The target was the large ribosomal subunit protein bL12, a component of the bacterial ribosomal stalk that helps recruit translation factors. The site addressed by the binder lay mainly on helices and combined exposed hydrophobic side chains with a group of lysines.

Target sequence: MSLTNEQIVDAIAEKSLMEVMELVKAIEEKFGVSAAAPVAAAAAGPAAVVEEQTEFTVVLTSPGANKVAAIKAVRGVTGLGLKEAKDLTEAGGILKEGVSKDEAEKIKKEMTEAGATVEVK

Starting design, a 68-residue minibinder: SSPEARRRVRRGGRRLRRALREVKEAGVEEARRIVKASYEIVNELGGDAPSELYVLVFMIEDIAKAKQ

In silico complex, binder last:
């Protein structure tokens, strides 16, 4: 008995999150590849985001030569008070986490313009 | 901190307070120069610069921005 694509989609839509995860694993095993694109569209809400990173962390690694500018930029990015921003700038550390790639790149640009070095992870 | 570092901080503080007075009366171009000099004063102090000097620099910059 041959199944149409619509019949397969309907069957997937009725499955629980656990059942969808097991189906993805079986497809990957059978074909030796990741089948994330079609099944991910059918899988509402599993934590199975596996192939493209959608949330990023921006980490300050060096304030650079212009520490005043770096502290100003850190305050703008983090919303911290001056003392906290100064401490973070001097020690290094996380500026933002859980942000989109576009926002992470924007933060990286702002910090680089201040003379600082950041890493997007 | 060393006595030498404290003297540098005090001198830096006097220079920034003077810059704050001067920036209030300055035209746009002079205000830009004052802001630049204020950044240099604090950056030269490095880790010796207390938060209060950063407050002064940001006040100077805010006043200069208001002129534009």
């Amino acid at each position: 008995m041959s199944l149409t694509n619509e019949q397969i989609v309907d069957a997937i839509a009725e499955k629980s999150l656990m059942e969808v995860m097991e189906l993805v694993k079986a497809i990957e095993e059978k074909f030796g590849v990741s089948a994330a694109a079609p099944v991910a569209a059918a899988a509402a809400g599993p934590a199975a985001v596996v192939e493209e990173q959608t949330e990023f962390t921006v980490v300050l690694t060096s304030p650079g030569a212009n520490k005043v500018a770096a502290i100003k930029a850190v305050r703008g990015v983090t919303g911290l008070g001056l003392k906290e921003a100064k401490d973070l700038t001097e020690a290094g550390g996380i500026l933002k986490e859980g942000v989109s790639k576009d926002e992470a790149e924007k933060i990286k640009k702002e910090m680089t313009e201040a003379g600082a070095t950041v890493e997007v992870k | 901190s060393s006595p030498e570092a404290r003297r540098r901080v005090r001198r830096g503080g006097r220079r920034l307070r003077r810059a704050l007075r001067e920036v209030k009366e300055a035209g746009v171009e002079e205000a830009r120069r004052i802001v630049k000099a204020s950044y240099e004063i604090v950056n030269e102090l490095g880790g010796d610069a207390p938060s209060e000097l950063y407050v002064l620099v940001f006040m100077i910059e805010d006043i200069a921005k208001a002129k534009q």

On the target, V68, A69, I71 and L82 offered nonpolar surface, K67, K72, K83 and K86 supplied positive charge, and N66 sat in an adjoining loop. The binder met this site with its second and third helices and the loop between them. Every structure described here was predicted, and every outcome was inferred from those models without experimental measurement.

## Candidate 1: N43->L

In the binder's second helix, N43 hydrogen-bonded to target N66 and to the backbone of K67 and V68, while resting against N66 and V68. Its replacement with leucine was predicted to be strongly deleterious. The binder could no longer be placed reliably, probably because leucine, although similar in size, has no side-chain group able to form hydrogen bonds.

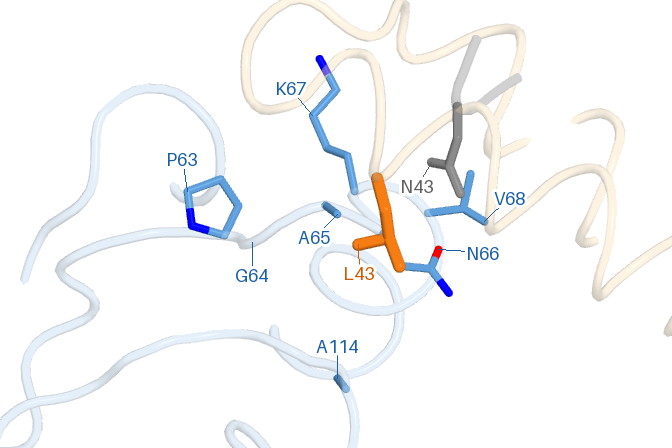
N43->L is overlaid on the earlier pose near target N66, K67 and V68, with the old side chain gray, the new one orange and target residues blue. In every panel, a dashed line is a polar contact in that particular model; the text goes by what most predictions agree on, which may be fewer bonds.

## Candidate 2: E61->Q

Glutamine replaced E61 of the binder's third helix, which lay against target K72 and formed a salt bridge with it. The result was a far poorer predicted binder, with no dependable binding arrangement. Since glutamine preserves the shape of glutamate, loss of the negative charge was the likely cause.

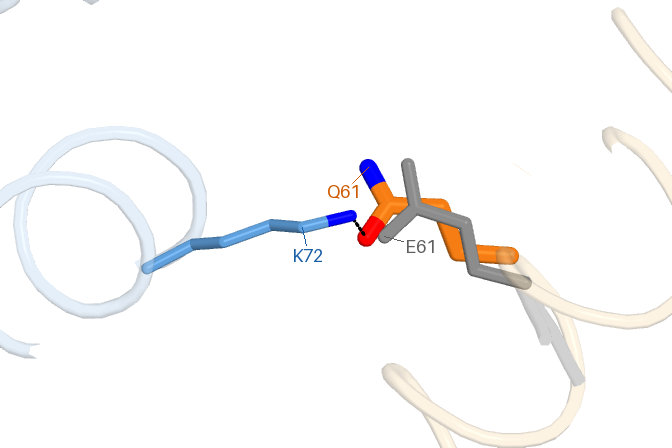
E61->Q is shown with target K72.

## Candidate 3: Y39->N

Binder Y39, in the second helix, covered target V68 and A69. Asparagine at this position was predicted to be highly deleterious. It reached only V68, and binder N43 also stopped packing against target N66 and V68, suggesting that the aromatic ring had helped to seat this stretch of helix.

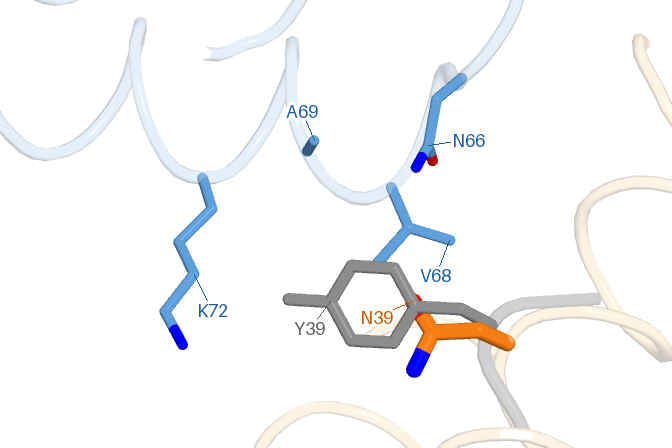
Y39->N appears beside target N66, V68, A69 and K72.

## Candidate 4: N43->K

Lysine took the place of binder N43, the hydrogen-bonding partner of target residues 66 to 68. This candidate was a much poorer predicted binder. It adopted a different pose, in which K43 only grazed target R75. A long, positive side chain was presumably ill suited to a position so close to the target backbone.

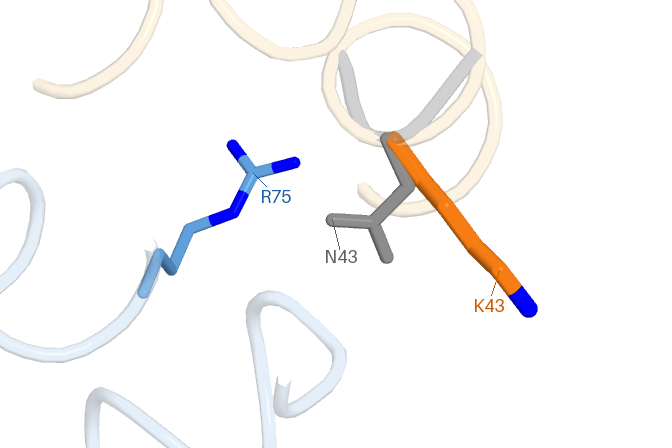
N43->K is shown near target R75, with the old binder superimposed on the new pose.

## Candidate 5: Y39->V + N43->M

These replacements in the second helix removed both the ring over target V68 and A69 and the amide bonded to target residues 66 to 68. Together they were predicted to be severely deleterious, and no reliable pose emerged. Lost hydrogen bonding and reduced nonpolar coverage were both plausible causes, but could not be separated.

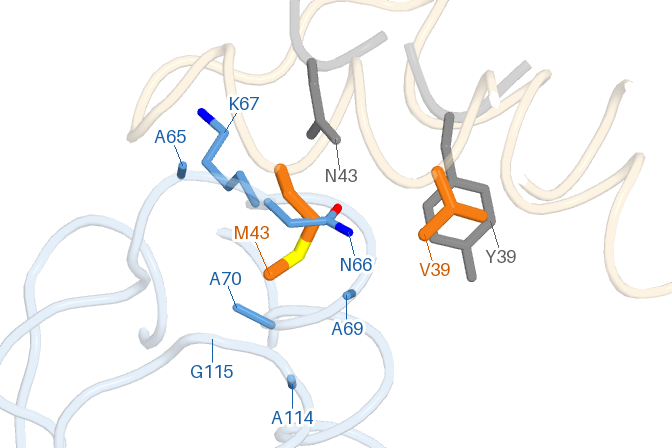
Y39->V + N43->M is overlaid on the earlier pose, near target A65, N66, K67 and A69.

## Candidate 6: F58->V

Binder F58, in the third helix, rested on target V68, K72 and L82. Exchanging it for valine gave a far poorer predicted binder. The pose changed, leaving V58 against target K86. Valine was probably too short to span the surface that the phenyl ring had covered.

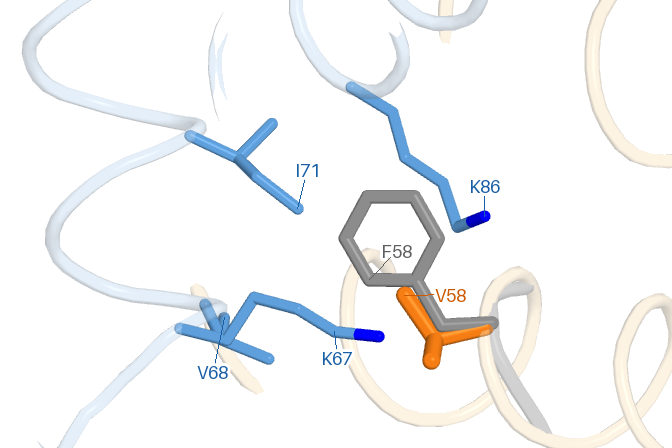
F58->V is shown with target K67, V68, I71 and K86, with the old binder aligned to the new pose.

## Candidate 7: G47->D

In the binder's connecting loop, G47 made only marginal contact with target K67. Its replacement with aspartate was predicted to be beneficial. D47 formed a salt bridge with K67, a gain that apparently outweighed its proximity to the similarly charged target E90. This candidate became the best design so far, and G47->D was carried forward.

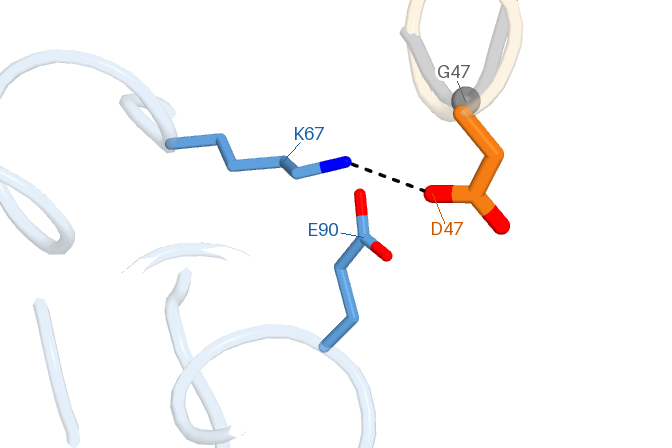
G47->D is shown with target K67 and E90.

## Candidate 8: S51->V + M59->A

Both replacements lay in the binder's third helix, where S51 brushed target L82, K83 and K86, and M59 had no persistent partner on the target. The pair yielded a better predicted binder. V51 packed against L82 and K83, binder V57 gained contact with target V68, and A59 remained unengaged. Valine plausibly suited the leucine and the aliphatic part of the lysine better than serine had, although neither replacement was tested alone. Both joined G47->D in the best design so far.

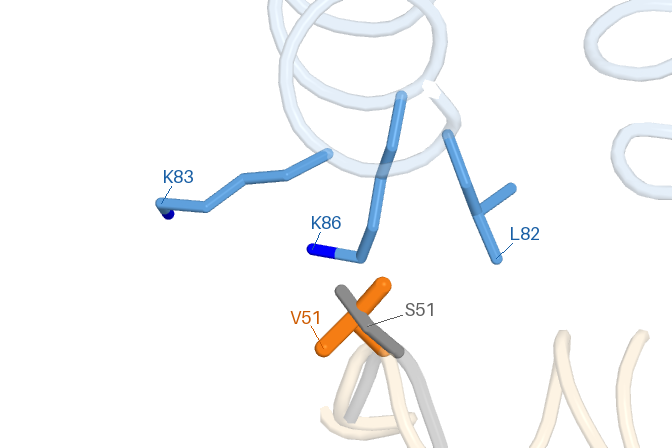
S51->V appears with target L82, K83 and K86.

## Candidate 9: N43->D

Binder N43, still bonded to target N66 and the neighbouring backbone, was changed to the similarly shaped aspartate. The change was predicted to be strongly deleterious. D43 kept the packing and the backbone hydrogen bonds but lost the bond to N66, and binder V57 lost contact with target V68. The position may therefore require the amide's ability to donate a hydrogen bond, or may tolerate a partly buried charge badly.

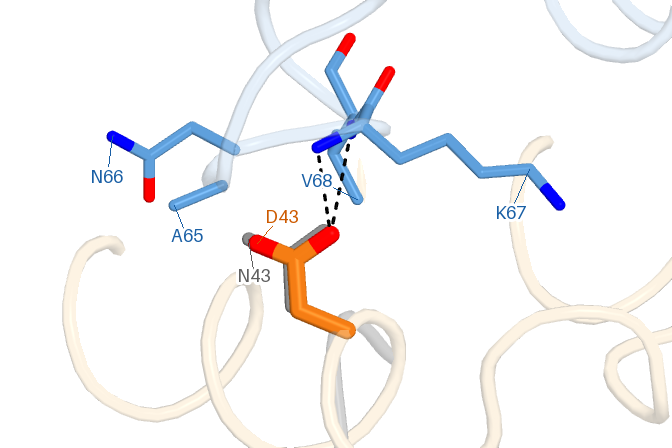
N43->D is shown beside target A65, N66, K67 and V68.

## Candidate 10: N43->L

Leucine again displaced the binder amide facing target residues 66 to 68, now in the presence of D47, V51 and A59. The candidate was a far poorer predicted binder than the best design so far. L43 made only glancing contact with target R75 and L82, and binder V57 left target V68. The contacts added elsewhere evidently could not compensate for the missing hydrogen bonds.

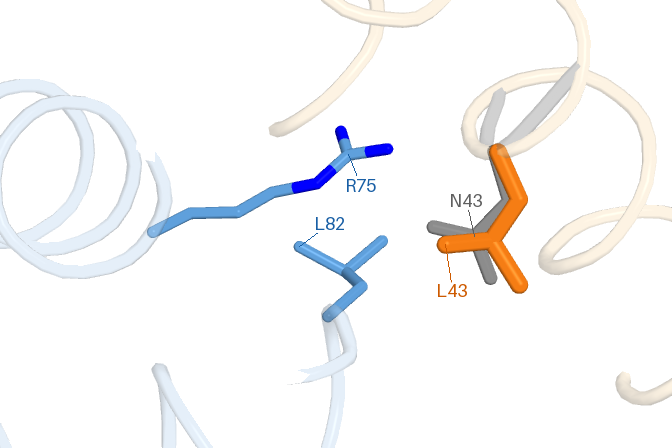
N43->L is shown near target R75 and L82, with the old binder placed on the new pose.

## Candidate 11: D47->N + V51->I

Binder D47 had formed a salt bridge with target K67 near E90, while binder V51 lay against target L82 and K83. Replacing them with asparagine and isoleucine was predicted to be about neutral. N47 hydrogen-bonded to K67, and I51 kept the partners of valine. Relief of repulsion from E90 may have offset the lost salt bridge, though the individual effects were unresolved. Neither replacement was retained.

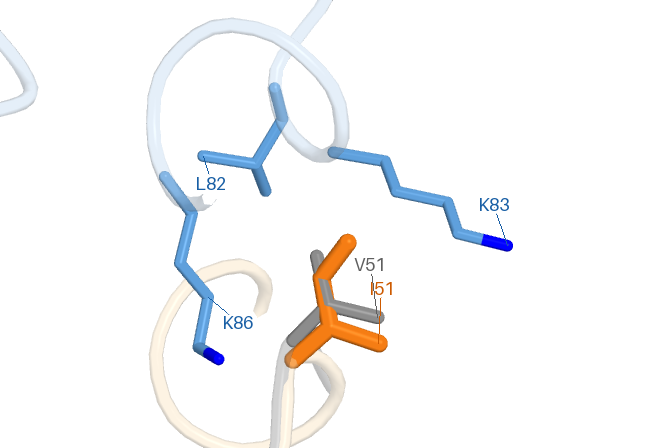
V51->I is shown with target L82, K83 and K86.

## Candidate 12: N43->T + Y54->L

Threonine replaced the binder amide bonded to target residues 66 to 68, and leucine replaced Y54, a third-helix residue lying on target V68, I71, L82 and K86. A much poorer predicted binder resulted. In its altered pose, T43 had no stable contact, and L54 met target V68, K72 and L82. The earlier results at position 43 made threonine a likely contributor, but the share due to leucine was unknown.

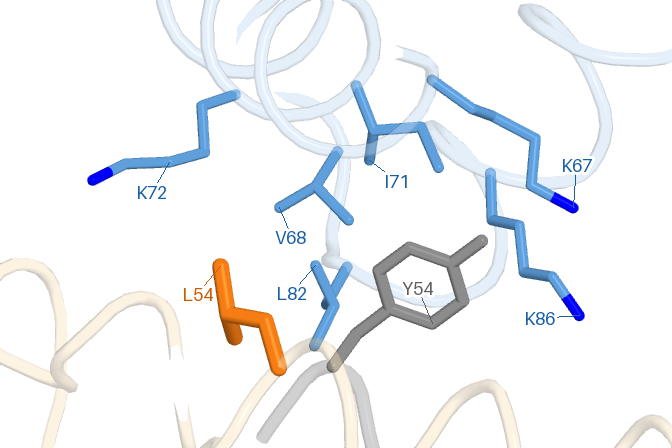
Y54->L appears among target V68, I71, K72, L82 and K86.

## Candidate 13: E61->P

Proline was introduced at binder E61, the salt-bridge partner of target K72. It was predicted to be highly deleterious. P61 made no lasting contact, binder Y39 lost target A69, and binder N43 lost its packing on target N66 and its bond to the K67 backbone. Besides removing the charge, proline may have distorted the third helix and so disturbed the wider interface.

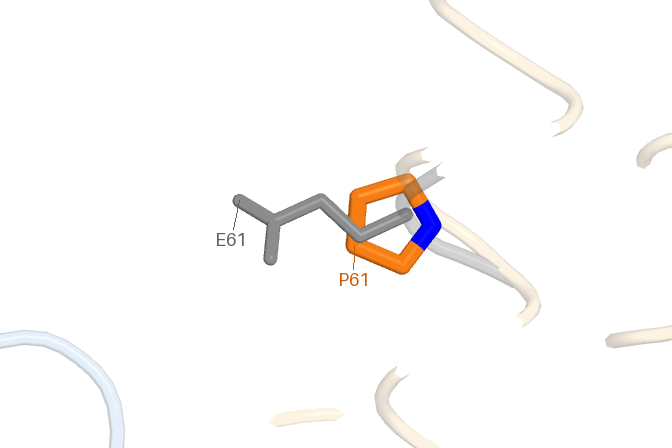
E61->P is shown with the old binder superimposed on the new pose and no target residue near enough to draw.

## Candidate 14: A49->Q + V55->F

Binder A49, in the loop, lightly touched target K86, and binder V55, in the third helix, just reached target L82. Enlarging them to glutamine and phenylalanine produced a far poorer predicted binder. Neither new side chain engaged the target consistently; binder V57 lost target V68, and binder D47 was no longer near target E90. These modest changes did not explain so large an effect.

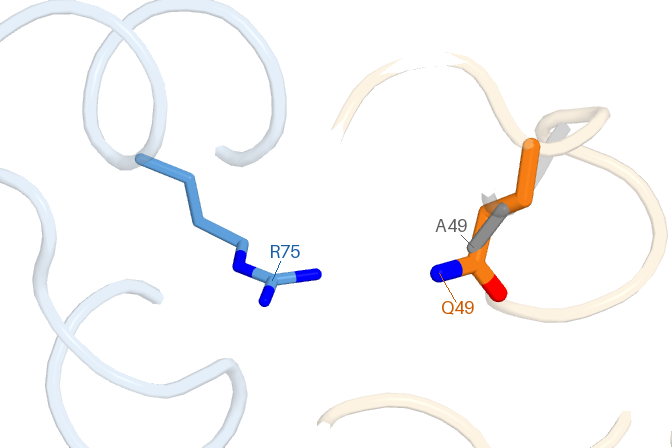
A49->Q is shown with target R75, with the old binder aligned to the new pose.

## Candidate 15: Y39->I + K65->Y

Isoleucine replaced binder Y39, which covered target V68 and A69, and tyrosine replaced binder K65, which sat in the third helix near the like charge of target K72. The combination was predicted to be deleterious. I39 retained V68 but not A69, and Y65 found no regular partner. Any relief of repulsion seemed insufficient to make up for the reduced packing, although tyrosine could have carried a cost of its own.

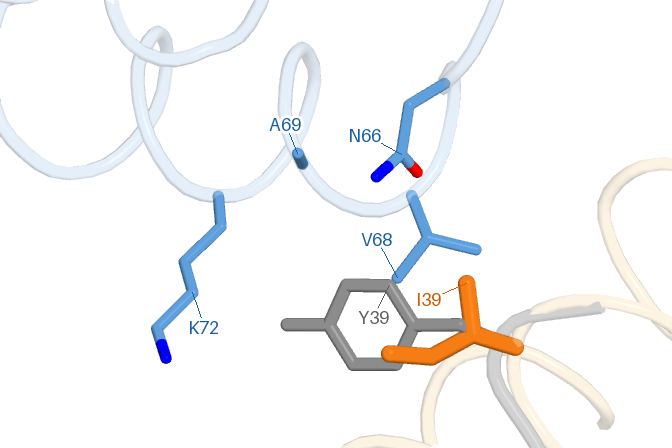
Y39->I appears beside target N66, V68, A69 and K72.

## Candidate 16: V51->E + E61->L

This candidate put a charge at binder V51, which packed against target L82 and K83, and removed one from binder E61, which paired with target K72. It was a much poorer predicted binder. E51 kept only L82, and L61 scarcely reached K72. Binder Y39, D47 and F58 gained contacts with target N66, K86 and R75, respectively, but binder N43 lost its hold on N66 and the K67 backbone. The interface appeared to have shifted unfavourably, with the lost K72 salt bridge a probable contributor.

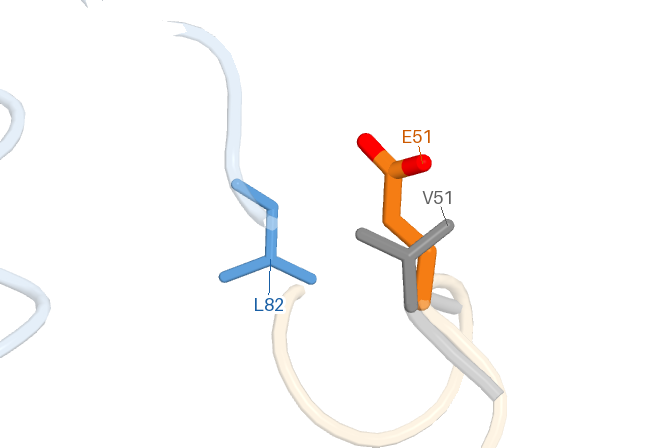
V51->E is shown near target L82, with the old binder placed on the new pose.

## Candidate 17: Y54->M

The ring of binder Y54 contacted target V68, I71, L82 and K86. Methionine in its place was predicted to be deleterious. M54 held I71 and K86 but lost V68 and L82, and binder V57 also parted from V68. A narrow, flexible chain probably could not cover this patch as fully as an aromatic ring.

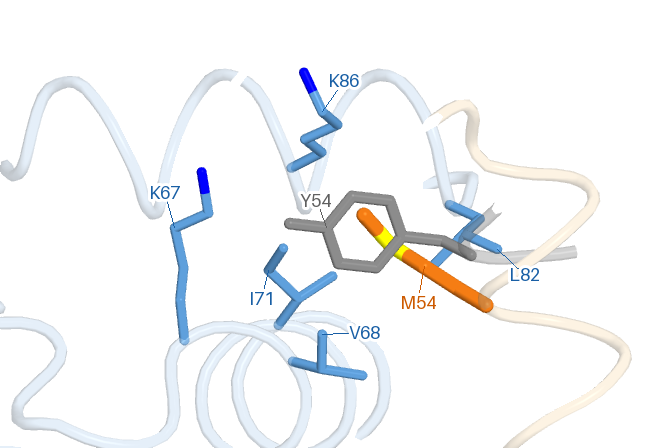
Y54->M is shown among target K67, V68, I71, L82 and K86.

## The final design and the preferences of the site

The best design overall was candidate 8, carrying G47->D + S51->V + M59->A. It was a far better predicted binder than the starting design, and its interface was modelled with confidence.

Final sequence: SSPEARRRVRRGGRRLRRALREVKEAGVEEARRIVKASYEIVNELGDDAPVELYVLVFAIEDIAKAKQ

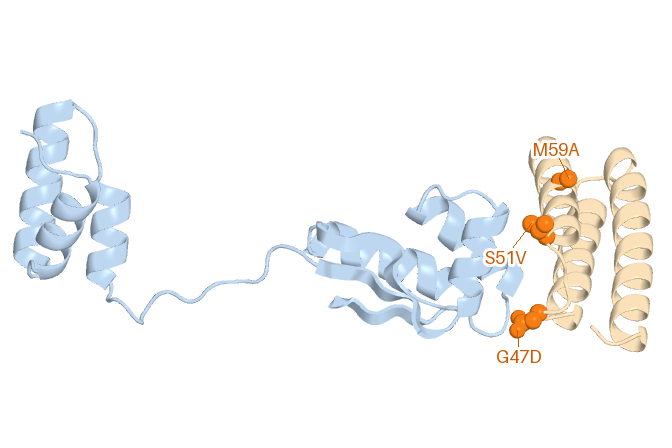
The final complex is shown with the target pale blue, the binder pale orange and the side chains that differ from the start as orange spheres.

The predictions favoured broad aromatic coverage of the target's nonpolar surface. Binder Y39, Y54 and F58 converged on target V68, supported by binder V42 and V57, and between them extended to target A69, I71 and L82. At binder position 51, valine or isoleucine fitted against target L82 and K83, although the gain seen with valine was never separated from M59->A.

Around this core, the models preferred asparagine at binder position 43, bonded to target N66 and the backbone of K67 and V68, and glutamate at binder position 61, opposite target K72. Target K67 was engaged by the backbone of binder G46 and by aspartate at position 47, where asparagine also appeared acceptable alongside I51. The changes to avoid, according to these predictions, were exchanging the aromatic residues for smaller ones, removing the charge at position 61, enlarging positions 49 and 55 together, and replacing N43, even with a residue as similar as aspartate.